Arsenate reductase, a bacterial enzyme that reduces arsenate to arsenite, presents a chemically mixed site. Basic side chains and an aspartate lie among prolines and small residues on loops, helices and strands, so a binder must accommodate charged and nonpolar surface together.

Target sequence: MTLYGLPTCSLCAAALKAFAAADIAVTFRDIRADPLTAEEWAPLIHEFGSTLIDRKSPAYRSLSAFLRESDTDAQLLANPVLMARPVITDGTRFTLGWDAPQQAAWGL

Starting antibody Fv: VH: EVQLAESGGGLVQPGGSLRLSCAASGFKFSRFPMHWVRQVTGNGLEWVSTISVEGGTQYSDSVKGRFTVSRENAKNALFLQINGLRAGDTAVYYCARDDGEDGHILDLWGRGTLVTVSS VL: DIQMTQSPSSLSASLGDRVTITCRASQTISDDLNWYQQKPGKAPKLLIYGASHLFIGVPSRFSGSGSGTDFTLTISSLQPEDFATYYCQQNGRGYPLTFGQGTRLEIK

Folding the sequences together gives this model.
């Protein structure tokens, strides 16, 4: 099970703390320090489409006009911090965010 | 394995120069703004310089005109050229990674390199 | 420039004690405040960002609170490895970045 996010993301930290308290093993993937390849982005983009982009983020407001009009894969390859966080998957199940439904999906 | 390692410190006479280096490993260095922060023995931390991901630079007033920060992303390396050294520049110099989105959060620091300016 | 003032400059405490350290900004910084721990001969380590968010891997006995100009770092039950100097830093939307002068925590 992998959590994609940033170490300075409060929802990512909350999710990791919750999994640790429940003794659920999770691998943290820092998407800025250890960027995803196009092949790694593909299943996440397939699952979430354009909702994978956090359009309210400072990173999104800073995008050039060219990148803002680009497809989701081009945007994320250019700047992975655009990804809405956290994204959690065991390879079959995928969740985005850390509200009650996402917590319940992982038995929390 | 994710780490920063400073080098290039040493003993130097007033008015002298040194080139400090910071080697980054285990992360995508080019994605991060980087800082130099110094600490006089027994005293607090003082910000020295910043270099953005695009190469824009900022300096504290105490070093402006004497210090030059640079980066070589292909080599995962940060540099600080320190010229016109004074007694007040004697400190441990740290490099730090900035993981902030719209502010500055220094989430990874090296062990530091000592610069001593002789009297 | 935004000056950061810590209090006390040093304190002694016993293992298991609840410890509080304060930081005051010379002007409002909202919740843009980070806390660092530094052990003798070592580099600083990030503990808390955004006034109250625990950095990944930091023990839950550490907590932060406050906004505006007044901030607090709390250790709920002091452990031997918590002997260190603690620094606040305003999260600096501009320059210079500024740190508090430090609080040295010693074991009584």
């Amino acid at each position: 099970m992998t959590l994609y996010g940033l170490p300075t993301c409060s929802l990512c930290a909350a999710a990791l703390k919750a999994f640790a308290a429940a003794d659920i093993a999770v691998t943290f993937r820092d998407i800025r320090a250890d960027p995803l390849t196009a092949e790694e982005w593909a299943p996440l983009i397939h699952e979430f489409g354009s909702t994978l982009i956090d359009r309210k983020s400072p990173a999104y407001r800073s995008l050039s006009a060219f990148l803002r009009e680009s497809d989701t894969d081009a945007q994320l390859l250019a700047n992975p911090v655009l990804m809405a966080r956290p994204v959690i998957t065991d390879g079959t199940r995928f969740t985005l965010g850390w509200d009650a439904p996402q917590q319940a999906a992982w038995g929390l | 394995e994710v780490q920063l390692a400073e080098s290039g410190g040493g003993l130097v006479q007033p008015g002298g120069s040194l080139r400090l280096s910071c080697a980054a490993s285990g992360f995508k260095f080019s994605r991060f703004p980087m800082h130099w922060v110094r600490q006089v023995t027994g005293n607090g931390l003082e910000w020295v310089s910043t270099i953005s991901v695009e190469g824009g630079t900022q300096y504290s007033d105490s070093v402006k005109g004497r210090f030059t920060v640079s980066r070589e992303n292909a080599k995962n390396a940060l540099f600080l050229q320190i010229n016109g050294l004074r007694a007040g520049d004697t400190a441990v110099y740290y490099c730090a990674r900035d993981d902030g989105e719209d502010g500055h959060i220094l989430d990874l620091w090296g062990r530091g390199t000592l610069v001593t300016v002789s009297s | 420039d935004i000056q950061m003032t810590q209090s006390p400059s040093s304190l002694s405490a016993s293992l298991g004690d609840r410890v509080t350290i304060t930081c005051r900004a010379s002007q409002t910084i909202s919740d843009d405040l980070n806390w660092y721990q530094q052990k003798p001969g070592k580099a600083p380590k990030l503990l808390i960002y955004g006034a109250s968010h625990l950095f990944i891997g930091v023990p839950s006995r550490f907590s932060g609170s406050g906004s505006g100009t007044d901030f607090t770092l709390t250790i709920s039950s002091l452990q031997p490895e918590d002997f260190a100097t603690y620094y606040c830093q305003q999260n600096g939307r501009g320059y210079p970045l500024t740190f508090g002068q430090g609080t040295r925590l010693e074991i009584k």

Numbering is sequential along each chain, and residues without a heavy-chain or light-chain label belong to the target. All structures and outcomes come from a model's prediction and scoring of the interface, with no experiment to confirm them. Each design is compared with the reference, the best design so far.

The first design, heavy-chain F32P in CDR-H1, is a large predicted loss. The phenylalanine lies against R32 and A33, whereas with proline the model cannot place the antibody reliably. Proline removes the aromatic face and constrains the backbone, and either could matter.

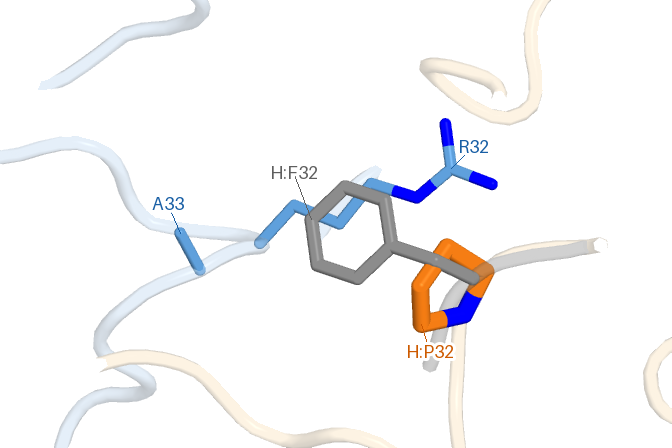
Heavy-chain F32P, overlaid on the earlier pose near R32 and A33, with the old side chain gray, the new one orange and target residues blue. In every panel, a dashed line is a polar contact in that particular model; the text follows the consensus of the predictions, so the two can differ.

Heavy-chain R97Y, at the base of CDR-H3, is far inferior by the score. The arginine only grazes A33, yet the pose becomes uncertain without it. That contact explains little; the arginine may instead support the loop.

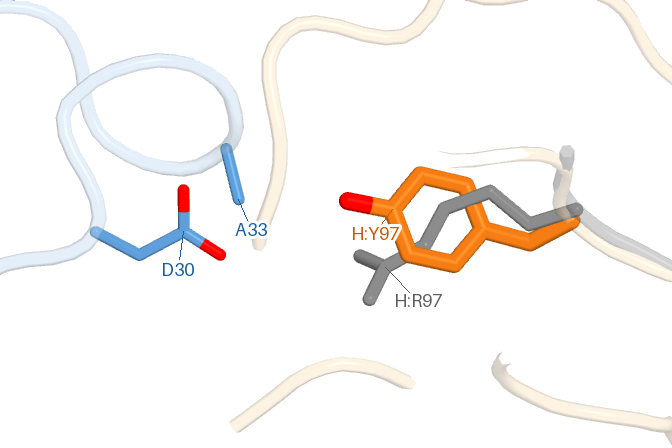
Heavy-chain R97Y, overlaid on the earlier pose near D30 and A33.

Further along CDR-H3, heavy-chain D102G brings a large predicted loss. The aspartate rests against P58, and the glycine variant has no dependable pose. Losing that side chain and loosening the backbone are both plausible causes.

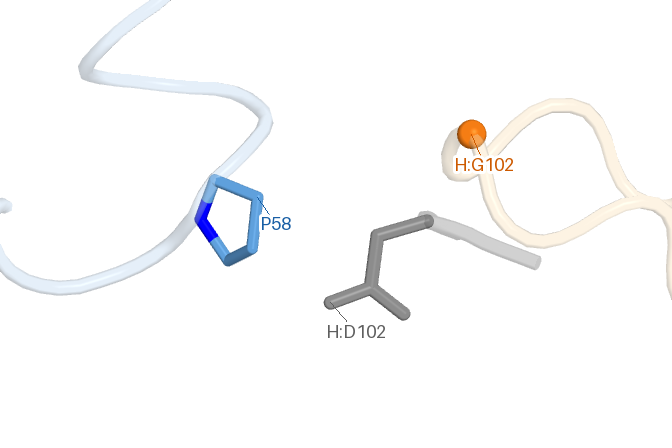
Heavy-chain D102G beside P58.

Heavy-chain F32E/G100E/I105T is also far inferior by the score. In the reference, these positions respectively cover R32 and A33, hydrogen-bond through the backbone to R32, and contact T8. The swaps make two nonpolar side chains polar and replace a flexible glycine, but the unsettled pose cannot be blamed on any one.

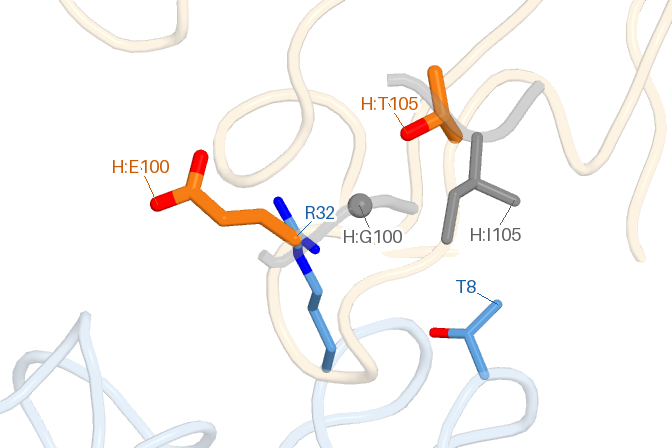
Heavy-chain G100E/I105T, overlaid on the earlier pose near T8 and R32.

Heavy-chain D102Y leaves the score essentially unchanged, so the reference stays. Tyrosine meets P58 just as aspartate does, suggesting that this contact does not require a negative charge.

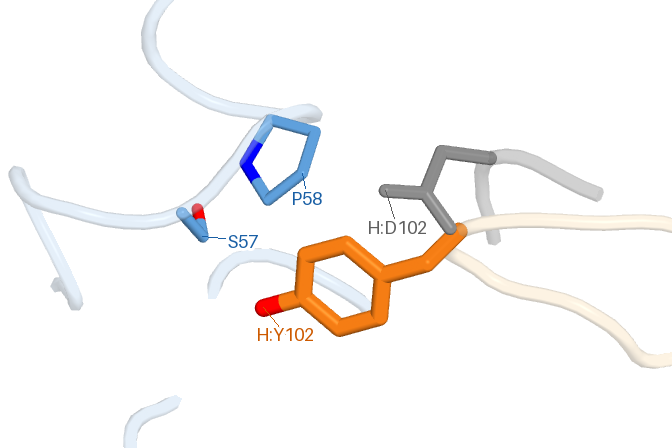
Heavy-chain D102Y beside S57 and P58.

Light-chain G92Y, in CDR-L3, is a predicted gain and becomes the reference. Neither residue makes a consistent target contact, although heavy-chain E101 now reaches V81. The effect may be indirect, perhaps through the positioning of CDR-H3.

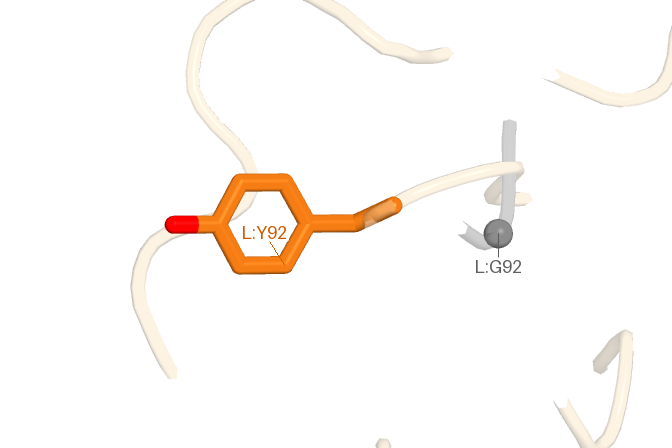
Light-chain G92Y, with the old binder overlaid on the new pose and no target residue close enough to draw.

With heavy-chain D98Y in CDR-H3, the predicted loss is large. The aspartate only brushes R32, but the tyrosine variant cannot be docked with confidence. So marginal a contact hardly accounts for the result.

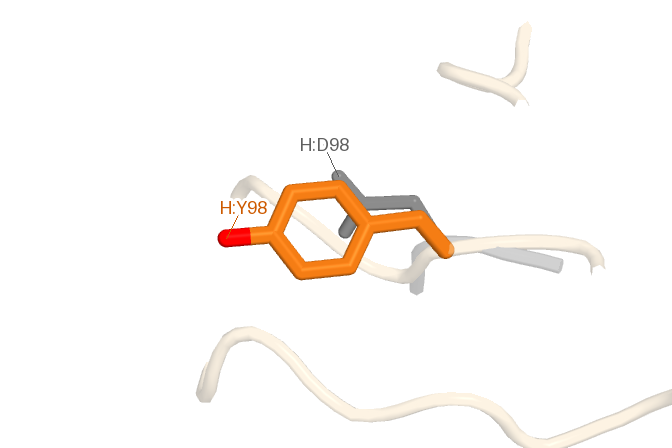
Heavy-chain D98Y, with no target residue close enough to draw.

Heavy-chain D98T is likewise far inferior by the score, and its pose is uncertain. Threonine is small, so bulk alone cannot explain both results at this position. The aspartate's charge or hydrogen bonding may help organize the loop.

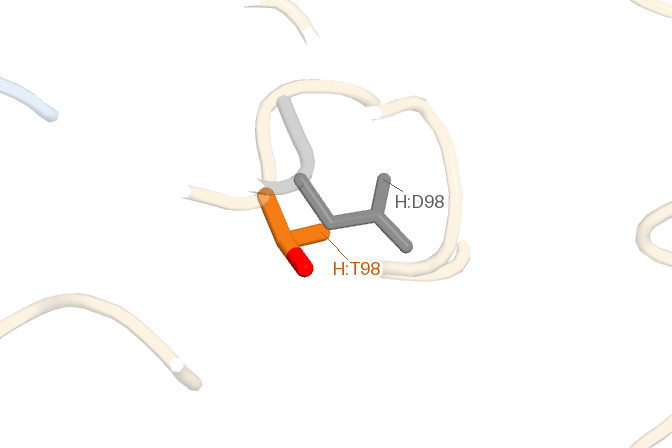
Heavy-chain D98T, with no target residue close enough to draw.

Heavy-chain D102W produces a large predicted loss. The aspartate's contact with P58 gives way to an unreliable pose. Since tyrosine is tolerated and glycine is not, the position may need a side chain while lacking room for tryptophan's double ring.

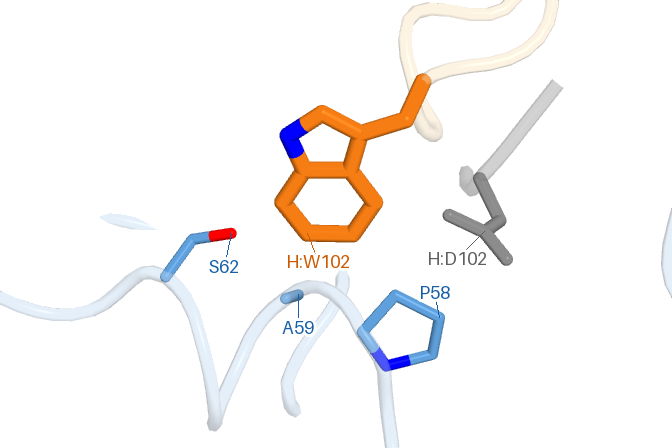
Heavy-chain D102W beside P58, A59 and S62.

Heavy-chain F27L/I105V with light-chain L54I is far inferior by the score. The original residues contact A33, contact T8 and skim A13, respectively. All three swaps preserve hydrophobicity, yet no convincing complex emerges. Shape may matter, though the individual effects cannot be separated.

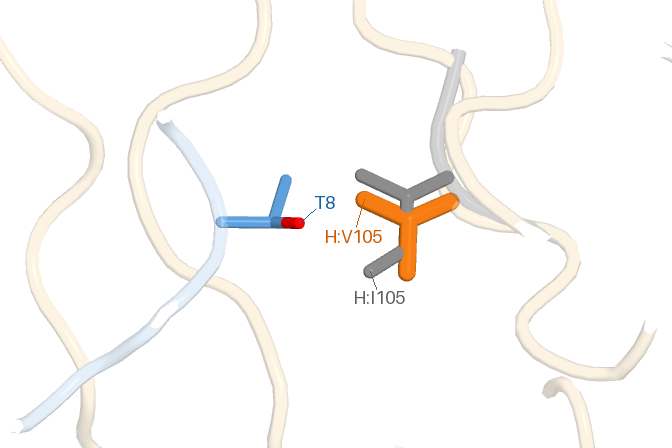
Heavy-chain I105V beside T8.

On its own, heavy-chain F27I in CDR-H1 is a large predicted loss. The phenylalanine sits against A33, and the isoleucine variant has no settled placement. A branched side chain probably cannot reproduce the way the flat ring meets the target or supports its own loop.

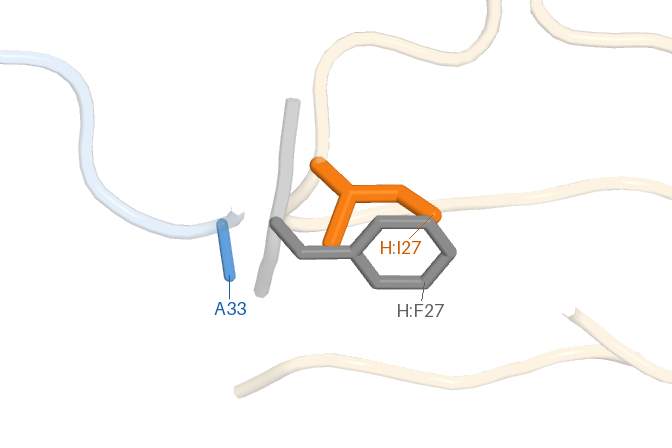
Heavy-chain F27I beside A33.

Light-chain L54E, in CDR-L2, is superior by the score and joins the reference. Leucine has only a glancing contact with A13, whereas glutamate forms a salt bridge with K17 on a target helix. The likely benefit is that an underused position now complements a nearby charge.

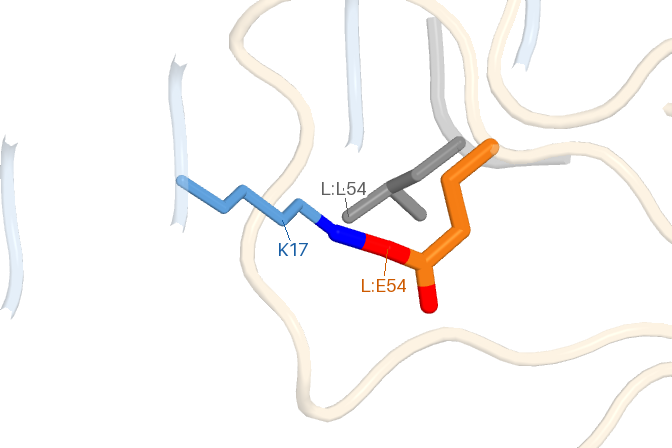
Light-chain L54E beside K17.

Heavy-chain V53T, in CDR-H2, makes no appreciable difference to the score and is not kept. Neither of these similarly shaped residues consistently touches the target, so the new hydroxyl has no evident partner there.

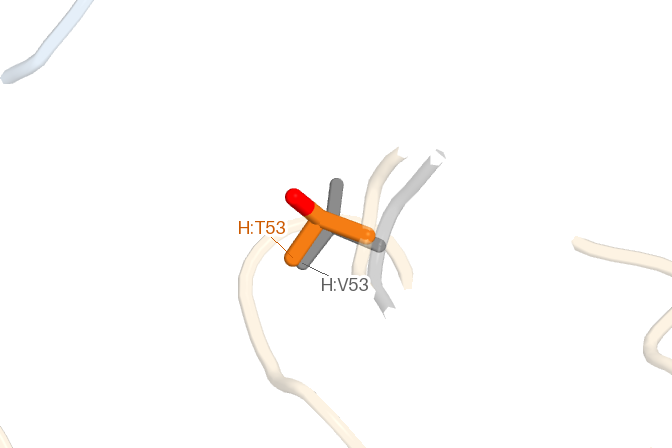
Heavy-chain V53T, with no target residue close enough to draw.

Heavy-chain D107A, at the end of CDR-H3, yields a predicted gain and is carried forward. The aspartate's faint contact with P7 disappears, and light-chain I56 gains a backbone-to-backbone hydrogen bond with that proline. Meanwhile, heavy-chain D99 loses its salt bridge with R32 and both its hydrogen bond and packing with T8. Removing a charge near the proline may let the interface settle differently, but these mixed changes do not clearly explain the gain.

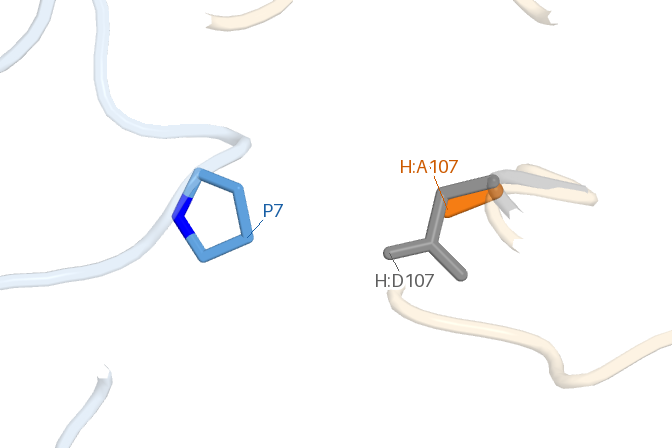
Heavy-chain D107A beside P7.

Heavy-chain R31M/D102E with light-chain Y49T is superior by the score and becomes the reference. In CDR-H1, methionine gives up arginine's hydrogen bonds to the L77 and A78 backbone, keeps the backbone bond to R32 and the contact with P80, and adds packing against R32. Glutamate preserves both the P58 contact and a salt bridge with R61 that aspartate makes by this stage.

In the light-chain framework, threonine only grazes T8, where tyrosine packs and hydrogen-bonds to the backbone of T8, C9 and S10. The design thus advances despite shedding hydrogen bonds. Methionine may suit the arginine-bearing surface by removing a positive charge, but no swap can be credited alone.

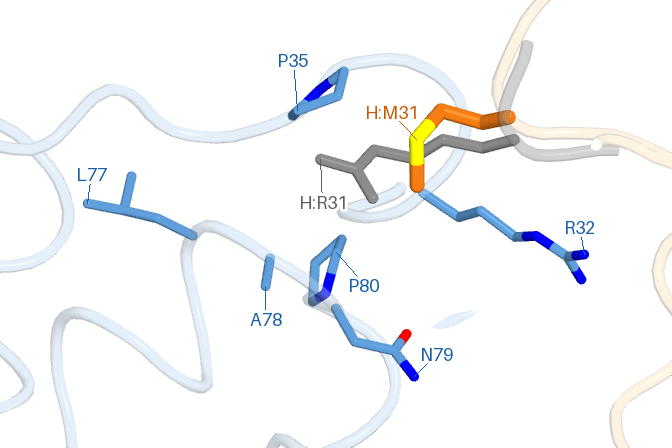
Heavy-chain R31M among R32, P35, L77, A78, N79 and P80.

Heavy-chain F27P/D99N/I105L results in a large predicted loss. In the reference, these positions respectively contact A33, hydrogen-bond through the backbone to R32, and contact T8. Asparagine could relieve the like-charge proximity of heavy-chain D99 to D30, but the pose is too uncertain to show any benefit. Losing the phenylalanine is a plausible cause, given heavy-chain F27I, although the other swaps may contribute.

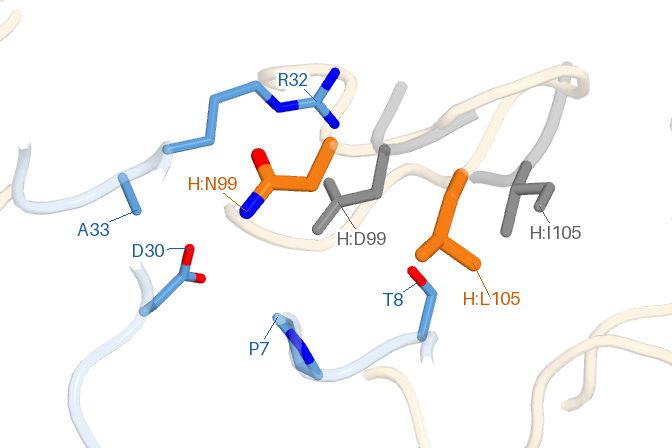
Heavy-chain D99N/I105L near P7, T8, D30, R32 and A33.

The best design overall carries heavy-chain R31M/D102E/D107A and light-chain Y49T/L54E/G92Y. It is far superior to the start by the score, and its interface is predicted with confidence.

Final Fv: VH: EVQLAESGGGLVQPGGSLRLSCAASGFKFSMFPMHWVRQVTGNGLEWVSTISVEGGTQYSDSVKGRFTVSRENAKNALFLQINGLRAGDTAVYYCARDDGEEGHILALWGRGTLVTVSS VL: DIQMTQSPSSLSASLGDRVTITCRASQTISDDLNWYQQKPGKAPKLLITGASHEFIGVPSRFSGSGSGTDFTLTISSLQPEDFATYYCQQNYRGYPLTFGQGTRLEIK

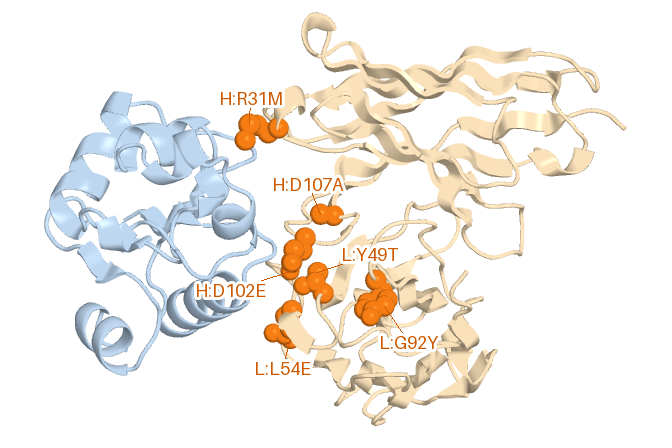
The final complex, with the target pale blue, the binder pale orange and side chains that differ from the start shown as orange spheres.

The predictions favor a binder that encloses R32 and A33 with aromatic heavy-chain F27 and F32, supported by backbone hydrogen bonds from heavy-chain K28, M31, D99 and G100. Around P7 and T8 they favor nonpolar packing from heavy-chain I105 and light-chain F55 and I56, although only heavy-chain I105 is varied, and never alone. Acidic side chains complement the surrounding basic residues: light-chain E54 pairs with K17, heavy-chain E101 with R85, and heavy-chain E102 with R61 while also covering P58. Of these pairs, only the first is supported by a single swap that creates it.

Away from direct contact, the predictions prefer alanine at heavy-chain 107 and tyrosine at light-chain 92. They argue against glycine or tryptophan at heavy-chain 102, against giving up the CDR-H1 phenylalanines, and against treating heavy-chain R97 and D98 as expendable because they make so little contact with the target.